The starting design was a nanobody modelled against the 50S ribosomal protein L7ae from a Bacillota bacterium, with its CDR3 lying along a target strand and CDR1 and CDR2 meeting the surface nearby. All structures and binding effects described here were inferred by computation, not observed.

Target sequence: MDKVYSMLGLGIKARSLRPGETACKEAIKKRKCNCVIIAEDASFNTKKKFKNLCDNYDIECLVFGNKYKLGNSIGKGVISSIAVCDYNLGKAIKDLIKYHL

Starting nanobody: QVQLVESGGGLVQAGGSLRLSCAASRRTFALETRAWFRQAPGKEREFVAKIEIFDGTTTYGDSVKGRFTISRDKGKNTVYLQMDSLKPEDTAVYYCAANVSLNAKLSPEDYAYWGQGTQVTVSS

Folding the sequences together gives this model.
Amino acid sequence: MDKVYSMLGLGIKARSLRPGETACKEAIKKRKCNCVIIAEDASFNTKKKFKNLCDNYDIECLVFGNKYKLGNSIGKGVISSIAVCDYNLGKAIKDLIKYHL
Amino acid sequence: QVQLVESGGGLVQAGGSLRLSCAASRRTFALETRAWFRQAPGKEREFVAKIEIFDGTTTYGDSVKGRFTISRDKGKNTVYLQMDSLKPEDTAVYYCAANVSLNAKLSPEDYAYWGQGTQVTVSS
Repeated sequence: MDKVYSMLGLGIKARSLRPGETACKEAIKKRKCNCVIIAEDASFNTKKKFKNLCDNYDIECLVFGNKYKLGNSIGKGVISSIAVCDYNLGKAIKDLIKYHL
Repeated sequence: QVQLVESGGGLVQAGGSLRLSCAASRRTFALETRAWFRQAPGKEREFVAKIEIFDGTTTYGDSVKGRFTISRDKGKNTVYLQMDSLKPEDTAVYYCAANVSLNAKLSPEDYAYWGQGTQVTVSS
């Protein structure tokens, strides 16, 4: 078990996440997210697109997990990106990813 | 636990070349930004170069631009710093660093993972 996946499960139940490419892009453009999580196995085009978008909106774009595990953690299928739209949850997830790989 | 391991440091004459290597202790694609910093005695850590693993995008500090080249291997587990036209002022401990962010910046505070450093000494 990884604490990040558990926290994503809590986040989706609290409606603090925007999973999937379309929802992530909208959350970024509306400046409603603290950070974005991209699957390690996301495509080159997906990573490039989100890197550029997150740079433009000064949002941290983190790489973690894989598409299957990300989707499973929030009760969905394969998911390549998730926007975390709660400050406290985003901070906790960032700390876990940055310091507990 | 992921660890970064540097190699390739040493003593070289001015005008010479060295190639540094930095490998992660296990294969992981989450370390998407890899960087080199250096620290001379009595000075702050200075940004040298960074590479974004997924697309190969590179950024260089002004003092090394045109002389140093950061690159990655095909497996993306190892990054290199090719240092050409070395000068005595390049003498420092060189550290590799990494972060899980696709958009990590140029400050040491943006990097969560660090190697122990390798000494580069450029004699005149």

Numbering is sequential along each chain and follows no antibody scheme. In CDR3, binder Val100 and Leu102 made backbone hydrogen bonds with target Val63 and Cys61, respectively, while binder Tyr113 lay against target Lys98 and Leu101. In CDR2, Phe54 rested on a target helix bearing Phe44, Lys47, Lys48 and Lys51. Binder Glu32 formed a salt bridge with target Lys47, and binder Glu52 with target Lys51. Each trial mutated the current lead, the best binder so far, and was compared with it.

Trial 1 put isoleucine in place of Glu32 and lysine in place of Leu102, and it ranked far worse. No reliable pose emerged. Glu32 had paired with target Lys47, and Leu102 had nestled among target Lys47, Lys51, Cys61 and Val63, so removing an acid and adding a positive charge beside those lysines was plausibly costly.

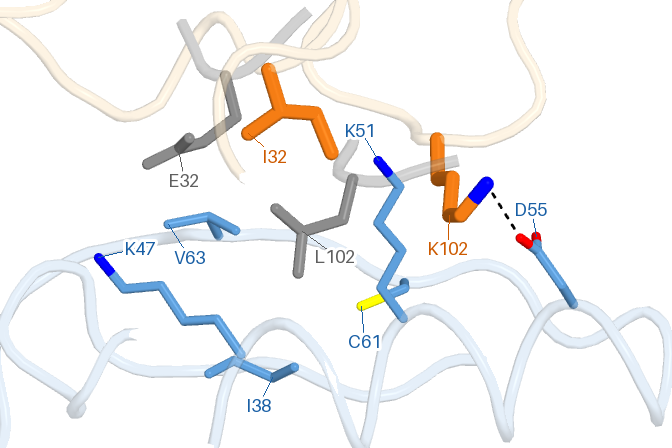
Lysine in place of Leu102 and isoleucine in place of Glu32, with old side chains gray, new ones orange, and target residues, including Lys47, Lys51 and Val63, blue. Each close-up shows one of several predicted models, with close polar atoms joined by dashes; a bond that most other predictions lack is treated as absent in the text.

With tryptophan in place of Phe54 and proline in place of Ala112, trial 2 left predicted binding about the same. Tryptophan covered the same helical residues as phenylalanine, and proline still touched target Lys98 and Tyr99. The larger ring found no new partner, and neither mutation was kept.

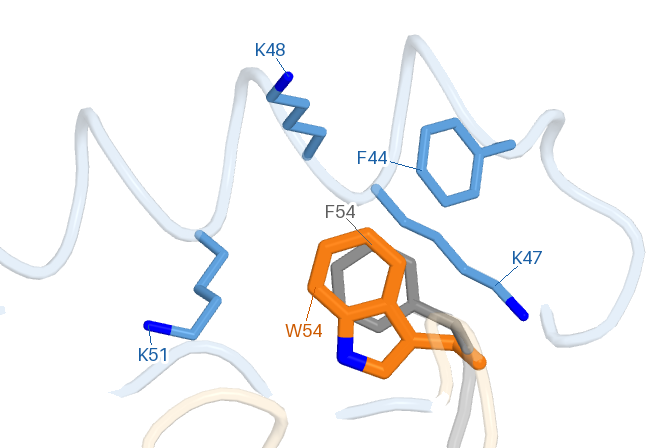
Tryptophan in place of Phe54, beside target Phe44, Lys47, Lys48 and Lys51.

Trial 3 placed serine in place of Ala30 and valine in place of Thr33, with a neutral predicted effect. Serine added a hydrogen bond to target Glu40, while position 33 made no lasting contact either way. An exposed hydrogen bond may merely replace one to water. The current lead stayed.

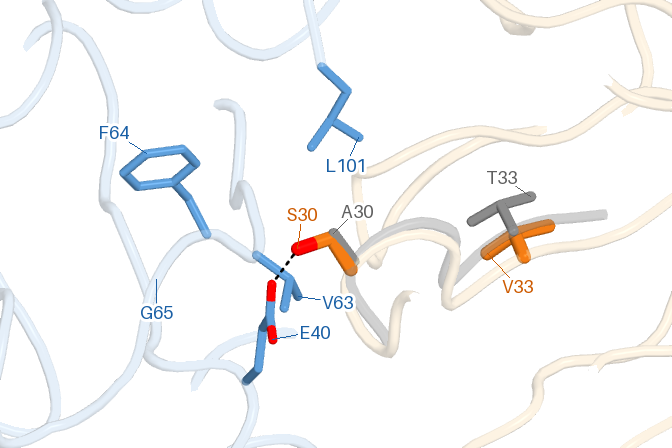
Serine in place of Ala30 and valine in place of Thr33, with target Glu40, Val63 and Leu101.

In trial 4, aspartate in place of Phe29 and lysine in place of Glu52 made predicted affinity fall. Aspartate lay against target Glu40, which phenylalanine had only grazed, and the new lysine touched target Lys51 without the former salt bridge. Both mutations brought like charges together, a likely penalty.

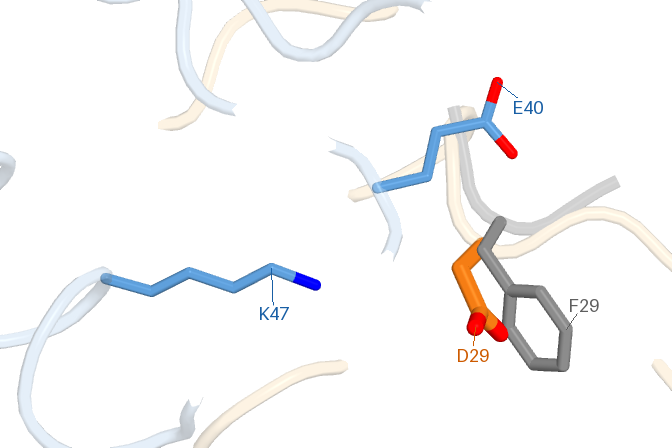
Aspartate in place of Phe29, with target Glu40 and Lys47.

Trial 5 combined tyrosine in place of Phe54, aspartate in place of Val100 and methionine in place of Leu102. Predicted binding was far weaker, and the binder could not be placed with confidence. Val100 had touched target Ile97, Lys98 and Leu101, a largely nonpolar patch where burying an acid could be expensive, though the other mutations may have contributed.

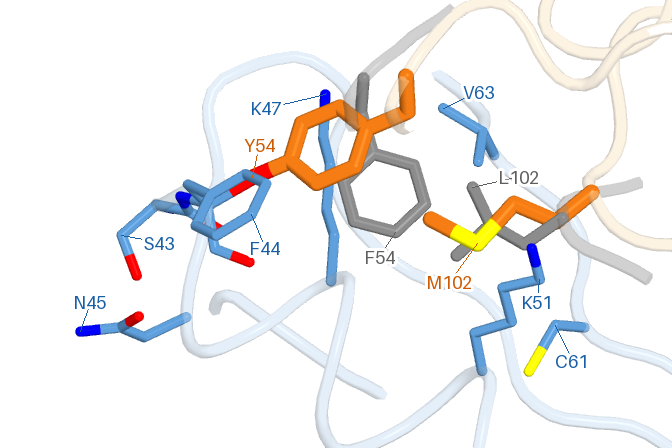
Methionine in place of Leu102 and tyrosine in place of Phe54, with target Phe44, Lys47 and Cys61.

Valine in place of Phe29, proline in place of Asn103 and isoleucine in place of Tyr113 made trial 6 inferior by the score. Asn103 had hydrogen-bonded to target Asp55 and the backbone of target Ile59 and Cys61; proline, which cannot donate hydrogen bonds, simply leaned on target Lys51 and Asp55. Isoleucine lost tyrosine's bonds to the backbone of target Lys98 and Leu101. Valine's contact with target Glu40 apparently did not compensate.

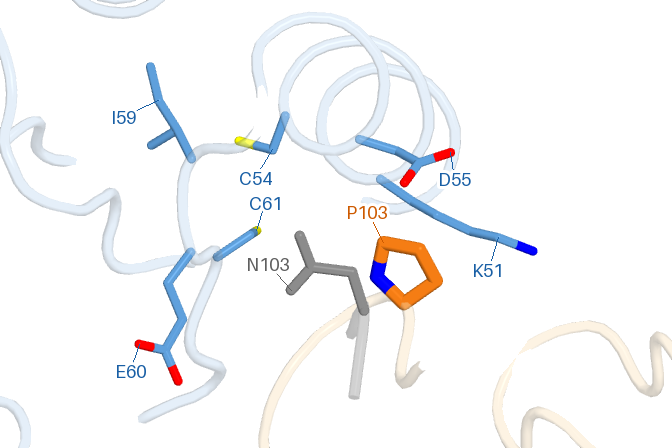
Proline in place of Asn103, with target Asp55, Ile59 and Cys61.

Trial 7 introduced glutamate in place of Phe54, tryptophan in place of binder Asp55 and methionine in place of Tyr113. It ranked about the same and was not adopted. Tryptophan took over the helix contacts of Phe54, while glutamate touched only target Phe44, suggesting that either position could supply the ring. Methionine lost tyrosine's contacts and binder Glu32 lost its salt bridge; the contacts do not explain why this cost so little.

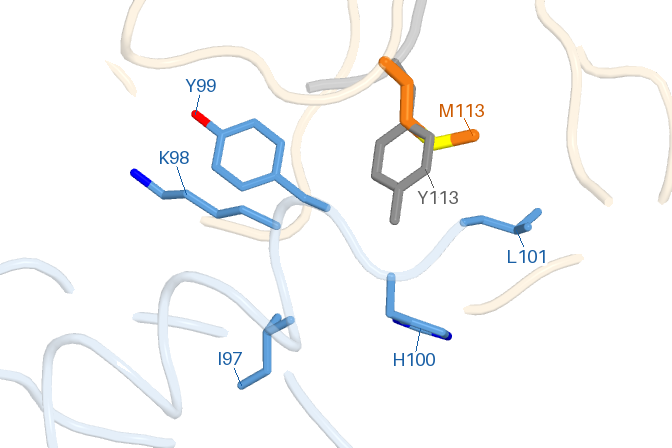
Methionine in place of Tyr113, with target Lys98 and Leu101.

For trial 8, tyrosine went in place of Arg26 and aspartate in place of Thr57, and predicted affinity rose. Position 26 gave up a faint contact with target Leu101. Asp57, unlike threonine, reached the target, forming a salt bridge with Lys51, and binder Asp55 gained bridges to target Lys48 and Lys51. More negative charge facing the basic helix probably helped. This became the current lead.

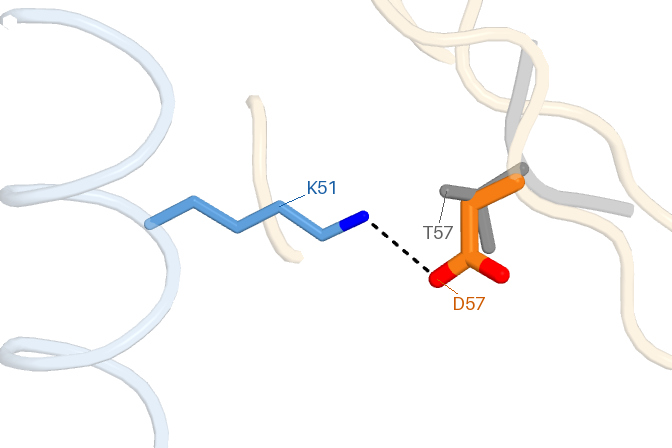
Aspartate in place of Thr57, with target Lys51.

Trial 9, with threonine in place of Ser101 and histidine in place of Leu102, had a strongly negative predicted effect. Both original residues had hydrogen-bonded to the backbone of target Cys61, and the variant had no trustworthy pose. A polar ring may have fitted poorly where leucine had been.

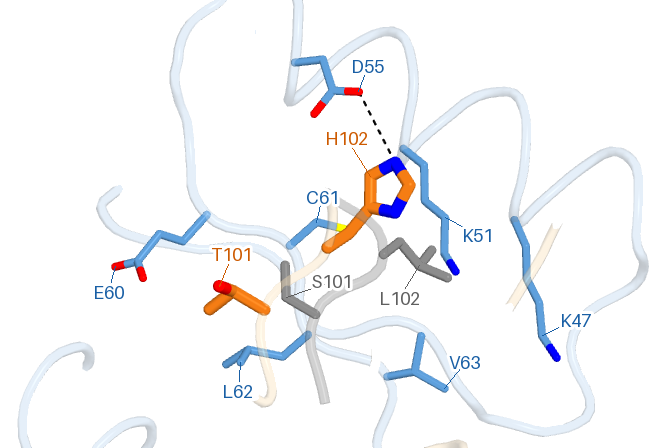
Histidine in place of Leu102 and threonine in place of Ser101, with target Lys51, Cys61 and Val63.

Trial 10 used aspartate in place of Glu32, isoleucine in place of Leu102 and valine in place of Asn103, and ranked worse. The shorter acid no longer reached target Lys47. Isoleucine kept the backbone bond but lost contact with target Lys47 and Val63, and valine lacked asparagine's hydrogen bonds. Side-chain length and branching seemed to matter even within a chemical class.

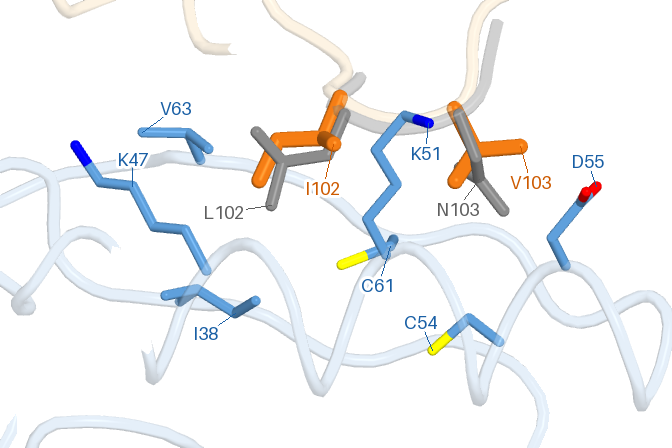
Isoleucine in place of Leu102 and valine in place of Asn103, with target Lys47, Lys51 and Cys61.

When trial 11 put valine in place of binder Asp55 and histidine in place of Leu102, predicted affinity fell sharply. The binding geometry was uncertain. Valine removed the charge that had paired with target Lys48 and Lys51, but the histidine, shared with trial 9, was the common suspect.

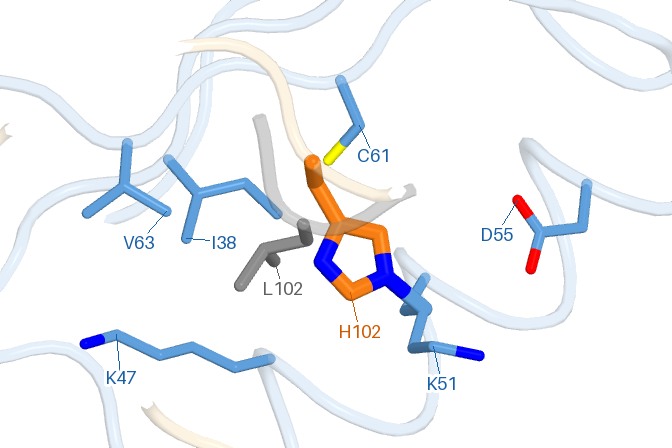
Histidine in place of Leu102, with target Ile38, Cys61 and Val63.

Histidine in place of Leu31 and glutamate in place of Asn103 left trial 12 far inferior by the score, with no dependable pose. Leu31 had offered nonpolar contact to target Leu101. Glutamate probably could not replace asparagine as a donor to the target backbone, and it may have repelled target Asp55.

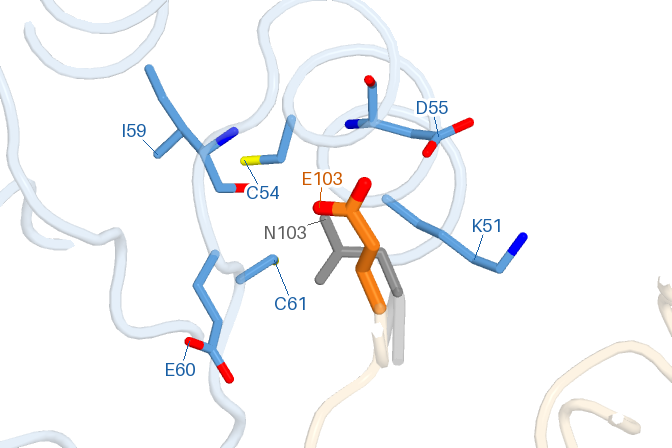
Glutamate in place of Asn103, with target Asp55, Ile59 and Cys61.

Trial 13 brought asparagine in place of Phe29 and leucine in place of Glu52, and predicted binding was stronger. Asparagine only brushed target Glu40 and Val63, as phenylalanine had. Glu52 had by now lost its salt bridge, so leucine may have better suited the hydrocarbon stem of target Lys51. Binder Asp55 lost its bridge to that lysine, however, and the contacts give no clear explanation. Both mutations were carried forward.

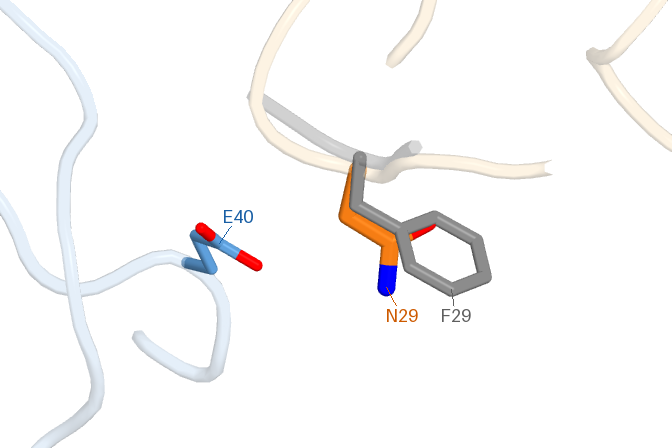
Asparagine in place of Phe29, with target Glu40.

In trial 14, leucine in place of Ala30 and aspartate in place of Ala112 had a negative predicted effect. Aspartate formed salt bridges with target Lys94 and Lys98, and leucine kept alanine's partners, target Glu40 and Leu101. Yet binder Val100, Leu102 and Tyr113 each lost some contact, so bulk at position 30 may have nudged CDR3 aside.

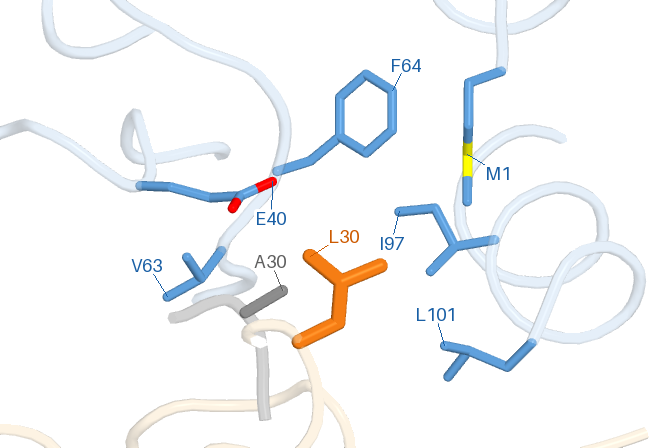
Leucine in place of Ala30, with target Glu40, Val63 and Leu101.

Trial 15 tested proline in place of Leu52 and tyrosine in place of Asn103, and ranked far worse. No convincing complex was modelled. Proline may have distorted the CDR2 backbone where leucine had met target Lys51, and a bulky tyrosine was unlikely to reproduce asparagine's compact hydrogen-bond network.

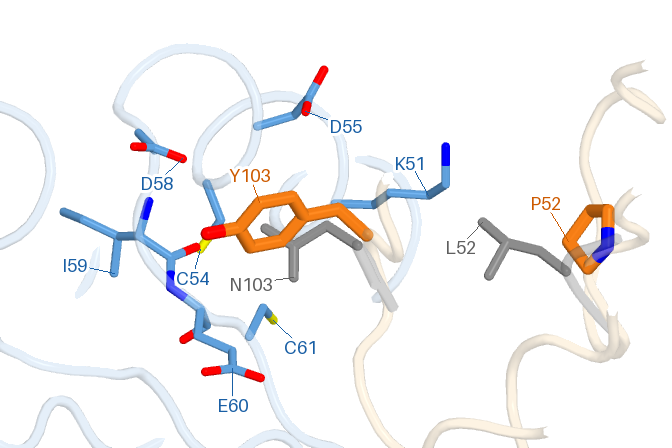
Tyrosine in place of Asn103 and proline in place of Leu52, with target Lys51, Asp55 and Cys61.

Serine in place of Asn29, proline in place of Leu106 and aspartate in place of Ala112 made trial 16 superior by the score. Serine turned a marginal contact with target Glu40 into a hydrogen bond, and aspartate exchanged alanine's contact with target Tyr99 for a salt bridge to target Lys98. Position 106 stayed off the target, though proline may have stiffened the loop. No mutation could be credited alone, and all three entered the current lead.

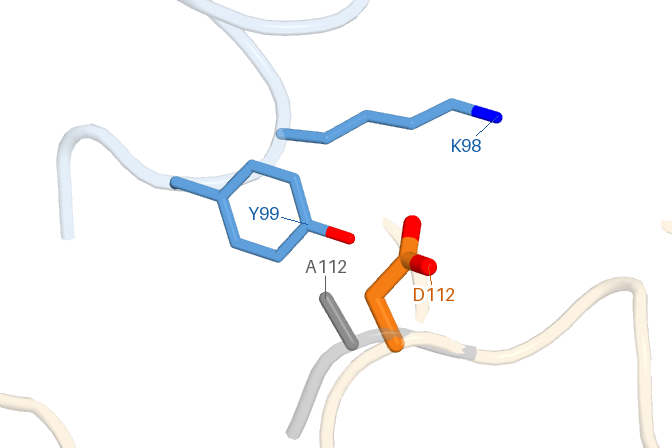
Aspartate in place of Ala112, with target Lys98 and Tyr99.

Trial 17 paired leucine in place of Ala30 with leucine in place of Val100, and predicted binding was weaker. Position 30 kept its partners. Leu100 touched target Lys98 as well as Ile97 but lost the backbone hydrogen bond to target Val63, suggesting that added bulk pried the strands apart.

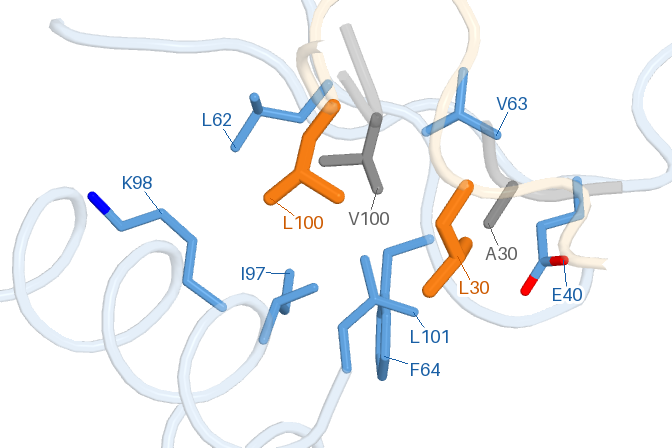
Leucine in place of both Val100 and Ala30, with target Val63, Ile97 and Leu101.

With serine in place of Tyr26, proline in place of Ala30 and phenylalanine in place of Leu102, predicted affinity fell steeply in trial 18. Serine lost a glancing contact with target Leu101, and proline retained alanine's partners. Phenylalanine kept leucine's contacts and also reached target Ile38. These contacts do not account for the drop, although crowding or loop strain might.

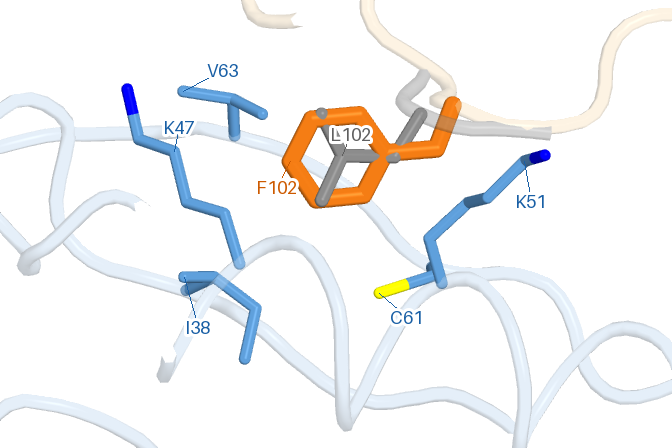
Phenylalanine in place of Leu102, with target Ile38, Lys47, Cys61 and Val63.

Trial 19 put arginine in place of Tyr26 and leucine in place of Ala30, and it ranked worse. Arginine hydrogen-bonded to the backbone of target Leu101, which tyrosine had only skimmed, and leucine added contact with target Val63. Every trial containing Leu30 had ranked worse, so its size was the likelier cause, although it was never tested alone.

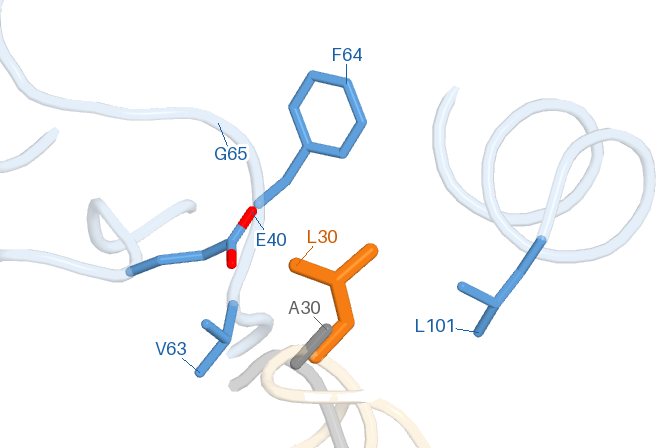
Leucine in place of Ala30, with target Glu40, Val63 and Leu101.

The best design overall came from trial 16. It carried Tyr26, Ser29, Leu52, Asp57, Pro106 and Asp112, ranked far better than the start, and had a confidently predicted interface.

Final nanobody: QVQLVESGGGLVQAGGSLRLSCAASYRTSALETRAWFRQAPGKEREFVAKILIFDGDTTYGDSVKGRFTISRDKGKNTVYLQMDSLKPEDTAVYYCAANVSLNAKPSPEDYDYWGQGTQVTVSS

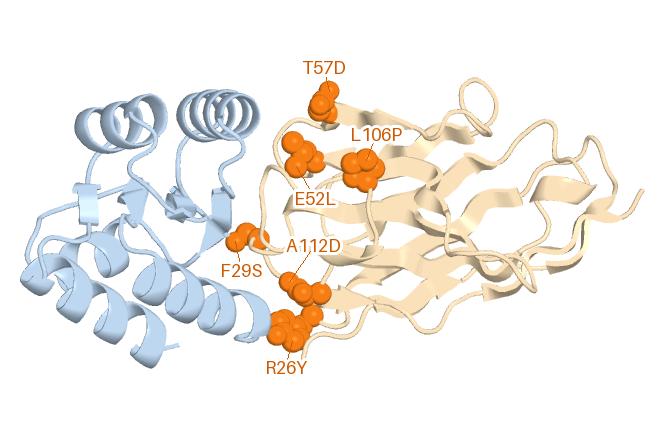
The whole final complex, with the target pale blue, the binder pale orange and side chains that differ from the start as orange spheres.

For this target, the predictions favored a CDR3 paired closely with the strand at target Cys61 and Val63. That meant a compact, nonpolar valine at binder position 100, leucine at 102 and a hydrogen-bonding asparagine at 103. Every trial that altered one of these ranked worse or far worse, although each included other mutations.

Around that core, they favored an aromatic ring at binder position 54 or 55 against the helix at target Phe44, and acids facing the target's lysines: binder Glu32, Asp55 and Asp112 paired with target Lys47, Lys48 and Lys98, respectively. Binder Asp57 also arrived with an improvement, though its salt bridge was not evident in the final model. Leucine suited binder position 52, and serine at 29 offered a hydrogen bond to target Glu40. Position 30 fared best when small, as alanine or serine. The predictions argued against like charges facing each other, bulk at binder positions 30, 100 and 102, and giving up the hydrogen bonds of Asn103 for additional packing.